# Exploring an antibody interface with a bAvd-like protein, one substitution at a time

The target is a bAvd-like domain-containing protein from Pseudomonadota: MRLMTKLEELDAYTHTVLHQFPRIERHLLSAEMRGAMNKVMRQVVVAWKRKQKSAALFDLDVEVEVFRGLIRKAHRLGYINTERLEVWMRHTNEIGRMVGAWIKNEGGKAMQ

The starting binder is an antibody Fv: VH: QITLKESGPTLVKPTQTLTLTCTVSGFSVKDYIVHWIRQPPGKALEWLGVISSEGITFYNAAFMSRLTITKDNSKNQVVLTMNNMDPVDTATYYCARLSGSRSGLDYWGQGTLVTVSS VL: DIQMTQSPSSLSASVGDRVTITCKASQDVNNYLAWYQQKPGKAPKLLIYDAKNRYTGVPDRFSGSGYGTDFTFTISSLQPEDIATYFCQQSLFARNTFGQGTKLEIK

Predicted starting complex, target first:
């Protein structure tokens, strides 16, 4: 599944960036962002395995948006520079576009 | 040829608002990150803030309450606005471009000296 | 709050000398460290990026090294045109900070 491959790339990049966060955040924002990334990956599997995919896909789209918000928070707190913000958001936006295309494809099947 | 040029008033009275425009050529501000830096006469460089390719800003906390950076992609310009100027804000103001995906500001404007005096 | 401390603040050396300037970060900045040359009345010029890489067109007598908190900038054989003030800059965090500068003069 091409989406899962891109998610694994985002996850690897996320791991690298989170390592640079202040140690005080290890069990706070860093852990929260790892958890949010894991939840996105879980929701892809849920949407793939369900026969009726619409609700699972909308939940997936929400989790991607939550992850974007956490990236912007890391920048607002000063933990990543503006170049790192742009790179991290590009990876995440690629995922969002693929999820959006999947939602549109499933909506076409449900619409008359 | 890549260039950046700061333009605006060179003399400002205390409490007034400074507006400086960085006009760039040889690249698009929609594709590059631009920083503002100042240098008081005879002193070290002082970083003011940054605007991303997408328009997201981050400011030095010391100036955050009175500093705004905006841009106009169609004019290829980045604009610095600093409220409530004080004589200690007398400095040469630079805009500079971040080098692609690397660290370091590879192109700087020539700078403009802004004097704040009563 | 990340402080960048340069040593020495000023330095005199002879043409042909090896010159070394250090920069110490108050926190780990990995390799997000740049070195600039600034001549009087001019904007800074980027010499070294990512702690050790020469920017395009920079002579090979200029070099940088270090990682983390301790960084070194070296001119292997000083030339008359190298009279300038030299600055380090960290950019790992959203707030960038510059060192206070090192003024280099030739005897």
């Amino acid at each position: 599944m091409r989406l899962m491959t891109k998610l694994e790339e985002l996850d690897a990049y996320t791991h690298t960036v989170l390592h640079q966060f202040p140690r005080i955040e290890r069990h706070l924002l860093s852990a929260e962002m790892r958890g949010a990334m894991n939840k996105v990956m879980r929701q892809v599997v849920v949407a793939w395995k369900r026969k009726q995919k619409s609700a699972a896909l909308f939940d997936l789209d929400v989790e991607v948006e939550v992850f974007r918000g956490l990236i912007r928070k890391a920048h607002r707190l000063g933990y990543i520079n503006t170049e790192r913000l742009e790179v991290w958001m590009r990876h995440t936006n690629e995922i969002g576009r693929m999820v959006g295309a999947w939602i549109k494809n499933e909506g076409g099947k449900a619409m008359q | 040829q890549i260039t950046l040029k700061e333009s605006g008033p060179t003399l400002v009275k205390p409490t007034q608002t400074l507006t400086l425009t960085c006009t760039v050529s040889g690249f698009s501000v929609k594709d590059y990150i631009v920083h503002w830096i100042r240098q008081p006469p005879g002193k070290a460089l002082e970083w003011l803030g940054v605007i991303s390719s997408e328009g997201i800003t981050f400011y030095n906390a010391a100036f955050m309450s009175r500093l705004t950076i905006t841009k106009d992609n169609s004019k290829n310009q980045v604009v610095l606005t600093m409220n409530n100027m004080d004589p200690v804000d007398t400095a040469t103001y630079y805009c500079a471009r971040l080098s692609g995906s690397r660290s370091g500001l590879d192109y700087w404007g020539q700078g403009t000296l802004v004097t704040v005096s009563s | 709050d990340i402080q960048m401390t340069q040593s020495p603040s000023s330095l005199s050396a002879s043409v042909g000398d090896r010159v070394t300037i250090t920069c110490k970060a108050s926190q780990d900045v990995n390799n997000y460290l740049a070195w600039y040359q600034q001549k009087p009345g001019k904007a800074p010029k980027l010499l070294i990026y990512d702690a050790k890489n020469r920017y395009t067109g920079v002579p090979d007598r200029f070099s940088g090294s270090g990682y983390g908190t301790d960084f070194t900038f070296t001119i292997s054989s000083l030339q008359p045109e190298d009279i300038a003030t030299y600055f380090c800059q960290q950019s790992l965090f959203a707030r960038n900070t510059f060192g206070q500068g090192t003024k280099l003069e030739i005897k």

Antibody residues are marked HC for the heavy chain or LC for the light chain, and unmarked residues belong to the target. Numbering runs sequentially along each chain. Everything said here about binding, structures and outcomes alike, comes from computational prediction rather than measurement.

The site runs from a helix carrying H75 and R76, through a loop from G78 to N81, into a helix carrying T82 to V87, with Q20 nearby. The HC mainly meets the helices, while the LC meets the loop and R84. Each mutant is made from the current lead and compared with it, beginning with the starting Fv.

## LC A94N

LC A94N, in CDR-L3, is predicted to weaken binding sharply. The alanine rests against G78, and their backbones share a hydrogen bond. The mutant cannot be placed reliably on the target, perhaps because asparagine is too large for such a close approach. The alanine stays.

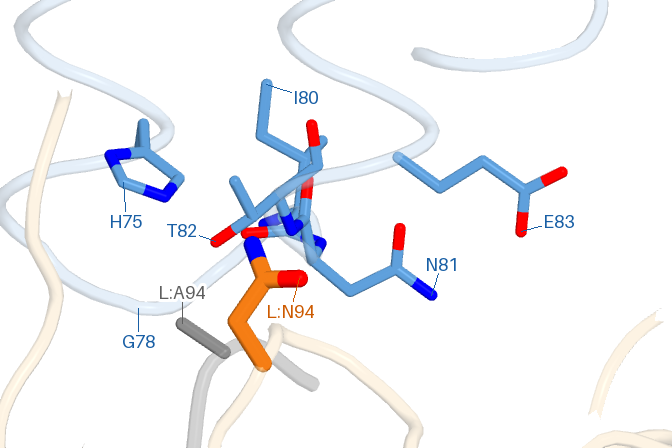
LC A94N overlaid on the current lead's pose near G78 and N81, with the old side chain gray, the new one orange and target residues blue. Dashes in these pictures mark polar contacts in a single prediction; the text follows the consensus of the predictions, so the two can differ.

## LC A94S

A serine at the same position, LC A94S, is expected to reduce affinity greatly and is dropped. Again no dependable pose emerges. Serine adds only a hydroxyl, which suggests that the spot beside G78 needs a side chain both small and nonpolar.

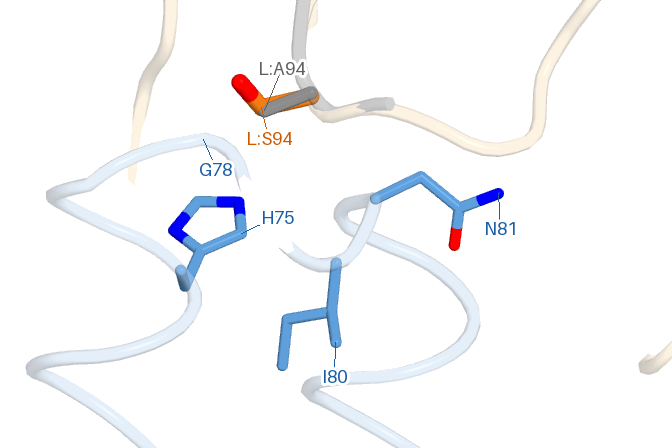
LC A94S with target H75, G78, I80 and N81.

## HC F58Y

In CDR-H2, HC F58Y is predicted to destabilize the complex severely. The phenylalanine lies against H75, R76 and G78, whereas the mutant's position is uncertain. Tyrosine's hydroxyl may lack room or a partner here, and the current lead keeps the plain ring.

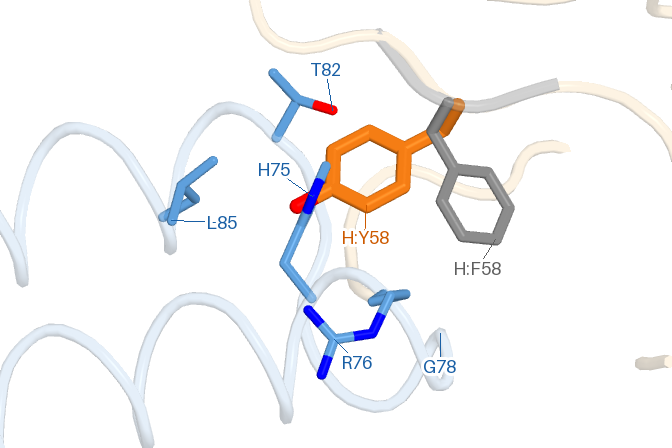
HC F58Y overlaid on the current lead's pose near H75, R76 and G78.

## HC S52H

HC S52H is expected to reduce affinity steeply and is set aside. This CDR-H2 serine sits against E86. With histidine the model settles on no clear arrangement, plausibly because the ring crowds the helix.

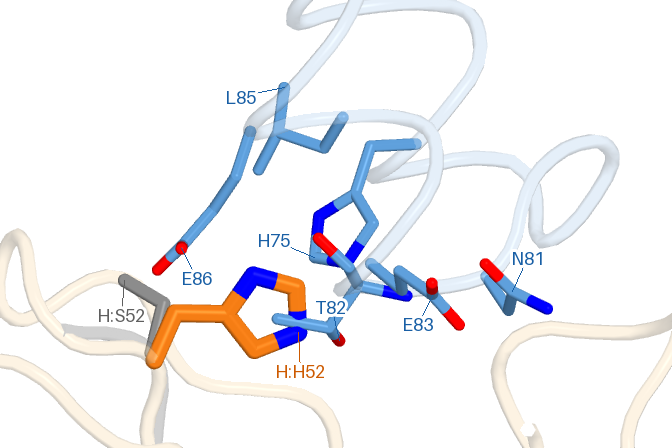
HC S52H overlaid on the current lead's pose near T82, L85 and E86.

## HC V50T

The CDR-H2 substitution HC V50T is predicted to weaken binding greatly. Valine touches T82, and the mutant has no reliable pose. Threonine has nearly the same shape but swaps a methyl for a hydroxyl, so the cost of burying a polar group is a likely cause. Valine remains.

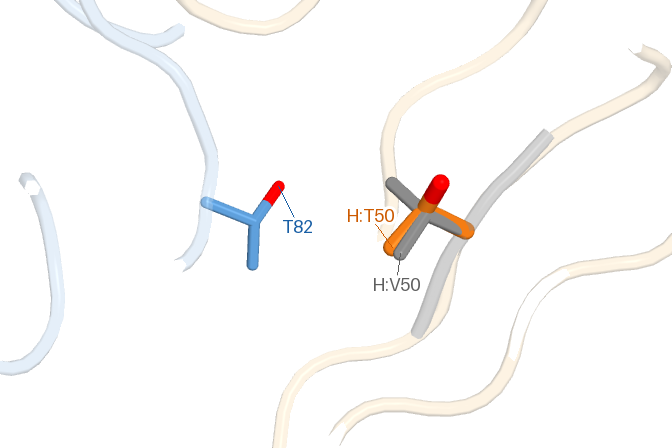
HC V50T overlaid on the current lead's pose beside T82.

## HC F58S

HC F58S is predicted to destabilize the complex badly and is not kept. Serine is too short to replace the ring's surface against H75, R76 and G78. That loss probably matters, though the mutant's own contacts cannot be assigned with confidence.

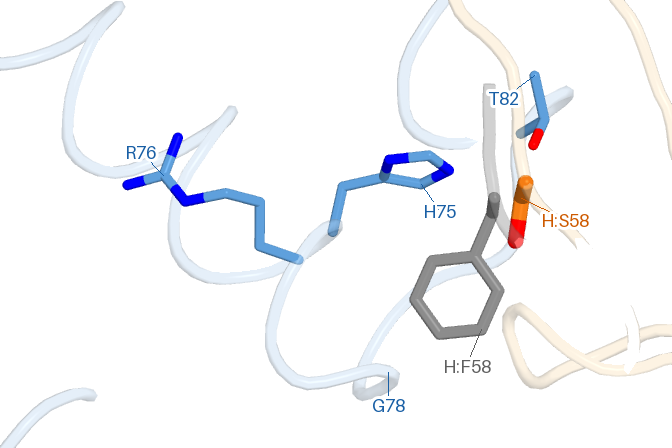
HC F58S with target H75, R76, G78 and T82.

## HC I33W

In CDR-H1, HC I33W is expected to reduce affinity sharply. Isoleucine nestles against T82, E83 and E86 on one face of the helix. Tryptophan yields no trustworthy pose and may simply be too bulky, so isoleucine stays.

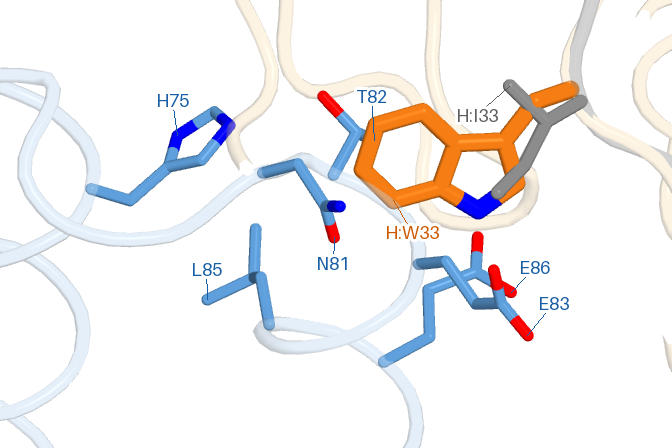
HC I33W overlaid on the current lead's pose near T82, E83 and E86.

## HC S52K

HC S52K is predicted to weaken binding severely and is discarded. Lysine could in principle pair with the serine's neighbor E86, yet no convincing complex forms. Together with the histidine mutant, this suggests that space matters more here than complementary charge.

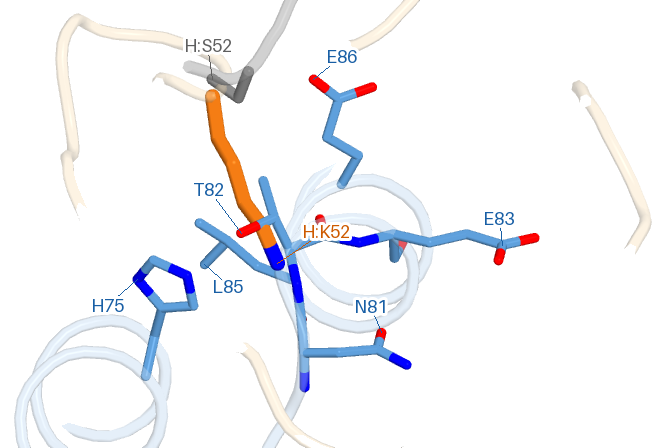
HC S52K overlaid on the current lead's pose near E83, L85 and E86.

## LC N30S

LC N30S, in CDR-L1, is expected to enhance affinity, and this mutant becomes the current lead. Asparagine and serine both only graze Q20, so the contacts do not explain the gain.

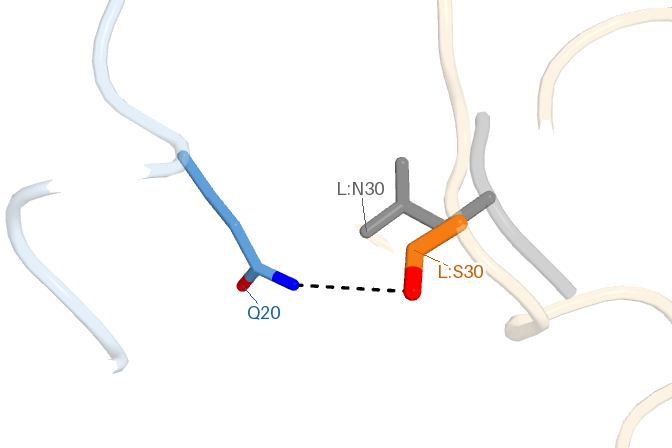
LC N30S beside target Q20.

## HC L98A

In CDR-H3, HC L98A is predicted to stabilize the complex. Alanine still touches E83, as leucine does, and HC H35 gains a hydrogen bond to that glutamate. The smaller side chain may give the carboxylate room to reach the histidine. This substitution joins LC N30S in the current lead.

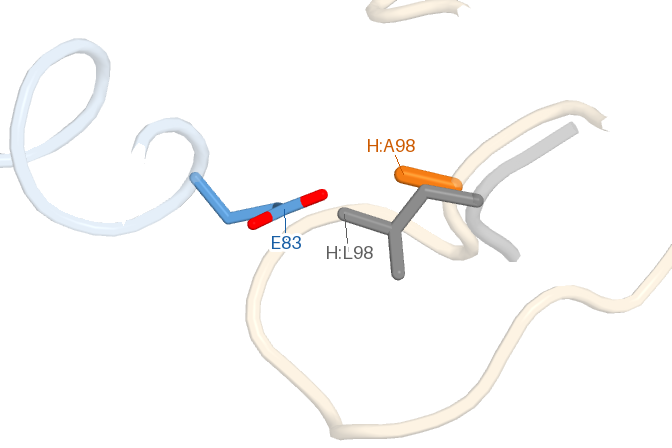
HC L98A beside target E83.

## LC K52S

LC K52S is expected to leave affinity about the same. Neither residue at this CDR-L2 position makes a lasting contact with the target, which fits the neutral result. The lysine is retained.

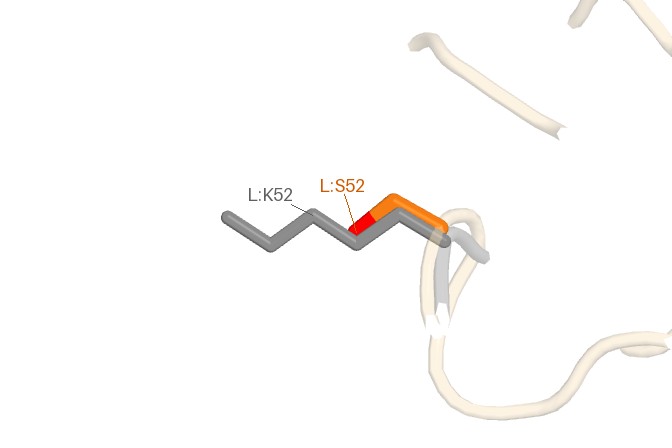
LC K52S, with no target residue close enough to draw.

## LC F93V

With LC F93V, in CDR-L3, predicted binding hardly changes. Phenylalanine leans on Y79, while valine only brushes the loop from G78 to N81, and the backbone hydrogen bond between LC L92 and N81 disappears. These contacts appear dispensable, but the mutant offers no advantage and is not adopted.

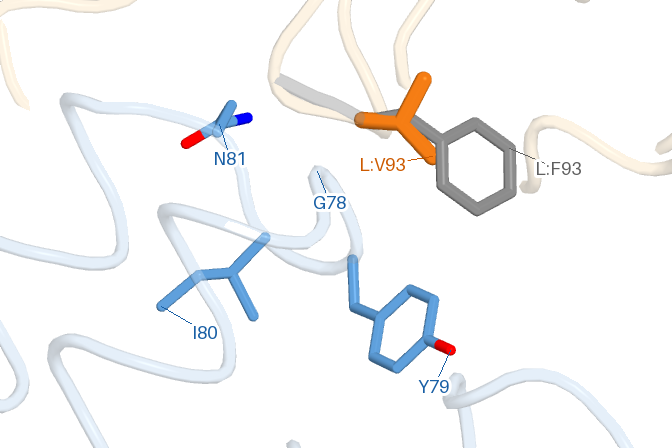
LC F93V with target G78, Y79, I80 and N81.

## HC S53T

HC S53T is predicted to leave the complex about as stable as before. Both residues hydrogen-bond to E86 through backbone and side chain, and threonine adds some packing against it. The shared hydroxyl probably makes them interchangeable at this CDR-H2 position. Serine stays.

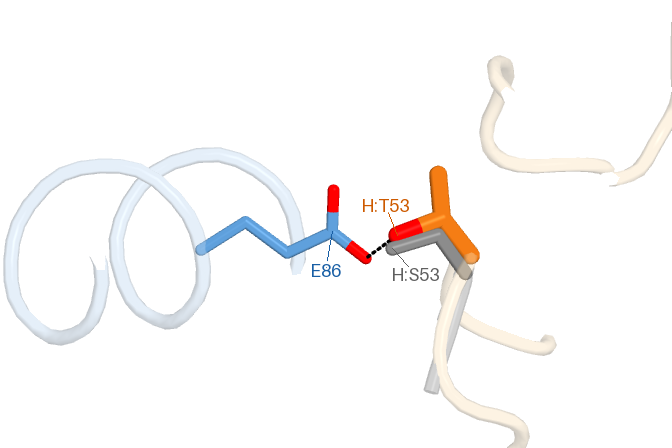
HC S53T beside target E86.

## HC F58Q

HC F58Q is expected to reduce affinity greatly and is rejected. Glutamine hydrogen-bonds to the backbones of H75, I80 and T82 and to the side chains of H75 and T82. It still rests on H75 but loses the ring's contact with R76 and G78. Elsewhere, LC Y32 trades its hydrogen bond to R84 for packing, and the LC L92 backbone gains a hydrogen bond to R84.

New polar contacts must repay the cost of shedding water, and here they apparently cannot replace a well-fitted nonpolar ring.

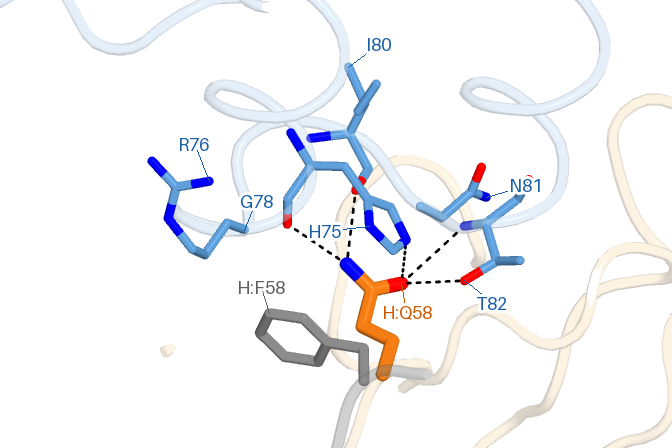
HC F58Q with target H75, R76, G78, I80 and T82.

## LC Y32R

The CDR-L1 substitution LC Y32R is predicted to have little effect on binding. Tyrosine hydrogen-bonds to R84, whereas arginine merely skims N81, so that bond seems to contribute little. The current lead is unchanged.

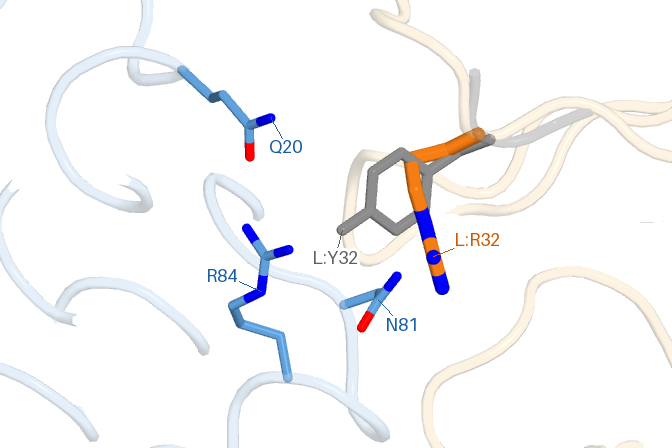
LC Y32R with target Q20, N81 and R84.

## LC F93Y

For LC F93Y, expected affinity stays roughly level. Tyrosine keeps the Y79 contact, reaches P22 and hydrogen-bonds to the Q20 backbone, while the backbone bond between LC L92 and N81 is lost. Given the similar result with valine, this position looks tolerant. Phenylalanine is kept.

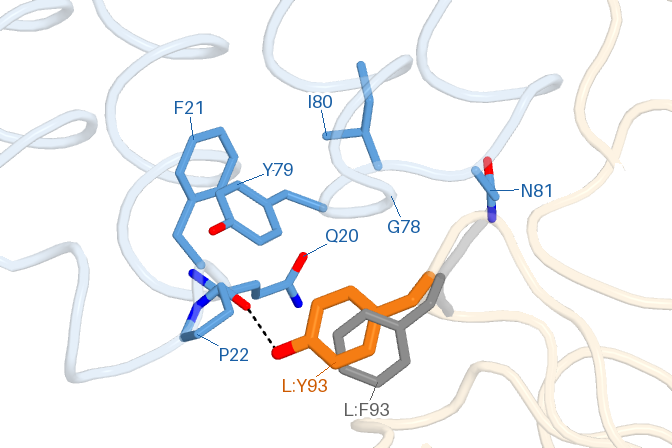
LC F93Y with target Q20, P22, Y79 and N81.

## HC I33R

HC I33R is predicted to destabilize the complex severely and is dropped. Although the isoleucine's neighbors include the acidic E83 and E86, arginine gives no credible pose. As with tryptophan, a large side chain probably cannot fit where the compact one does.

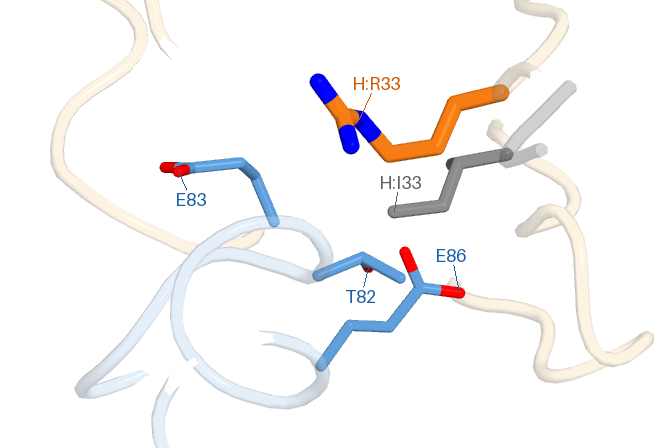
HC I33R with target T82, E83 and E86.

## HC F58S on the updated lead

Repeated alongside LC N30S and HC L98A, HC F58S is again predicted to weaken binding greatly. This time the serine can be placed, but it makes only glancing contact with H75 and T82. The ring's packing against H75, R76 and G78 still seems necessary, and phenylalanine stays.

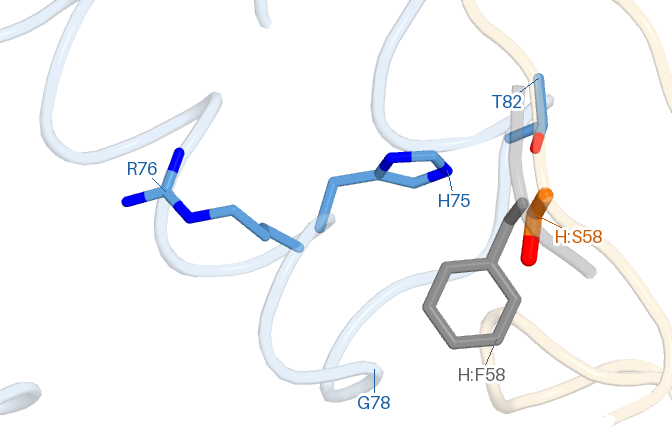
HC F58S with target H75, R76, G78 and T82.

## The final design and what the target wants

The best design of the series carries LC N30S and HC L98A: VH: QITLKESGPTLVKPTQTLTLTCTVSGFSVKDYIVHWIRQPPGKALEWLGVISSEGITFYNAAFMSRLTITKDNSKNQVVLTMNNMDPVDTATYYCARASGSRSGLDYWGQGTLVTVSS VL: DIQMTQSPSSLSASVGDRVTITCKASQDVSNYLAWYQQKPGKAPKLLIYDAKNRYTGVPDRFSGSGYGTDFTFTISSLQPEDIATYFCQQSLFARNTFGQGTKLEIK

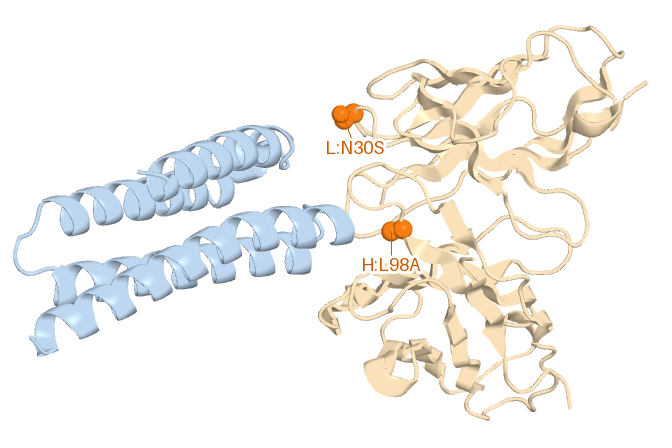
The whole final complex, with the target pale blue, the binder pale orange and the side chains of LC S30 and HC A98 as orange spheres.

Together, these substitutions are predicted to strengthen binding greatly over the start, and the interface is modelled with confidence.

The predictions favor a closely fitted nonpolar core: phenylalanine at HC 58 against H75, R76 and G78, isoleucine at HC 33 and valine at HC 50 around T82, and alanine at LC 94 against G78. Near the glutamates they favor small residues. That means serine at HC 52 and serine or threonine at HC 53 beside E86, and alanine at HC 98, where HC H35 can then reach E83. Serine is also preferred at LC 30, for reasons the contacts leave unclear.

LC 32, 52 and 93 tolerate the substitutions tried, with no predicted benefit. The changes to avoid are polar groups in the nonpolar core, even when they add hydrogen bonds, and large side chains at HC 33 or HC 52, even when their charge complements the target.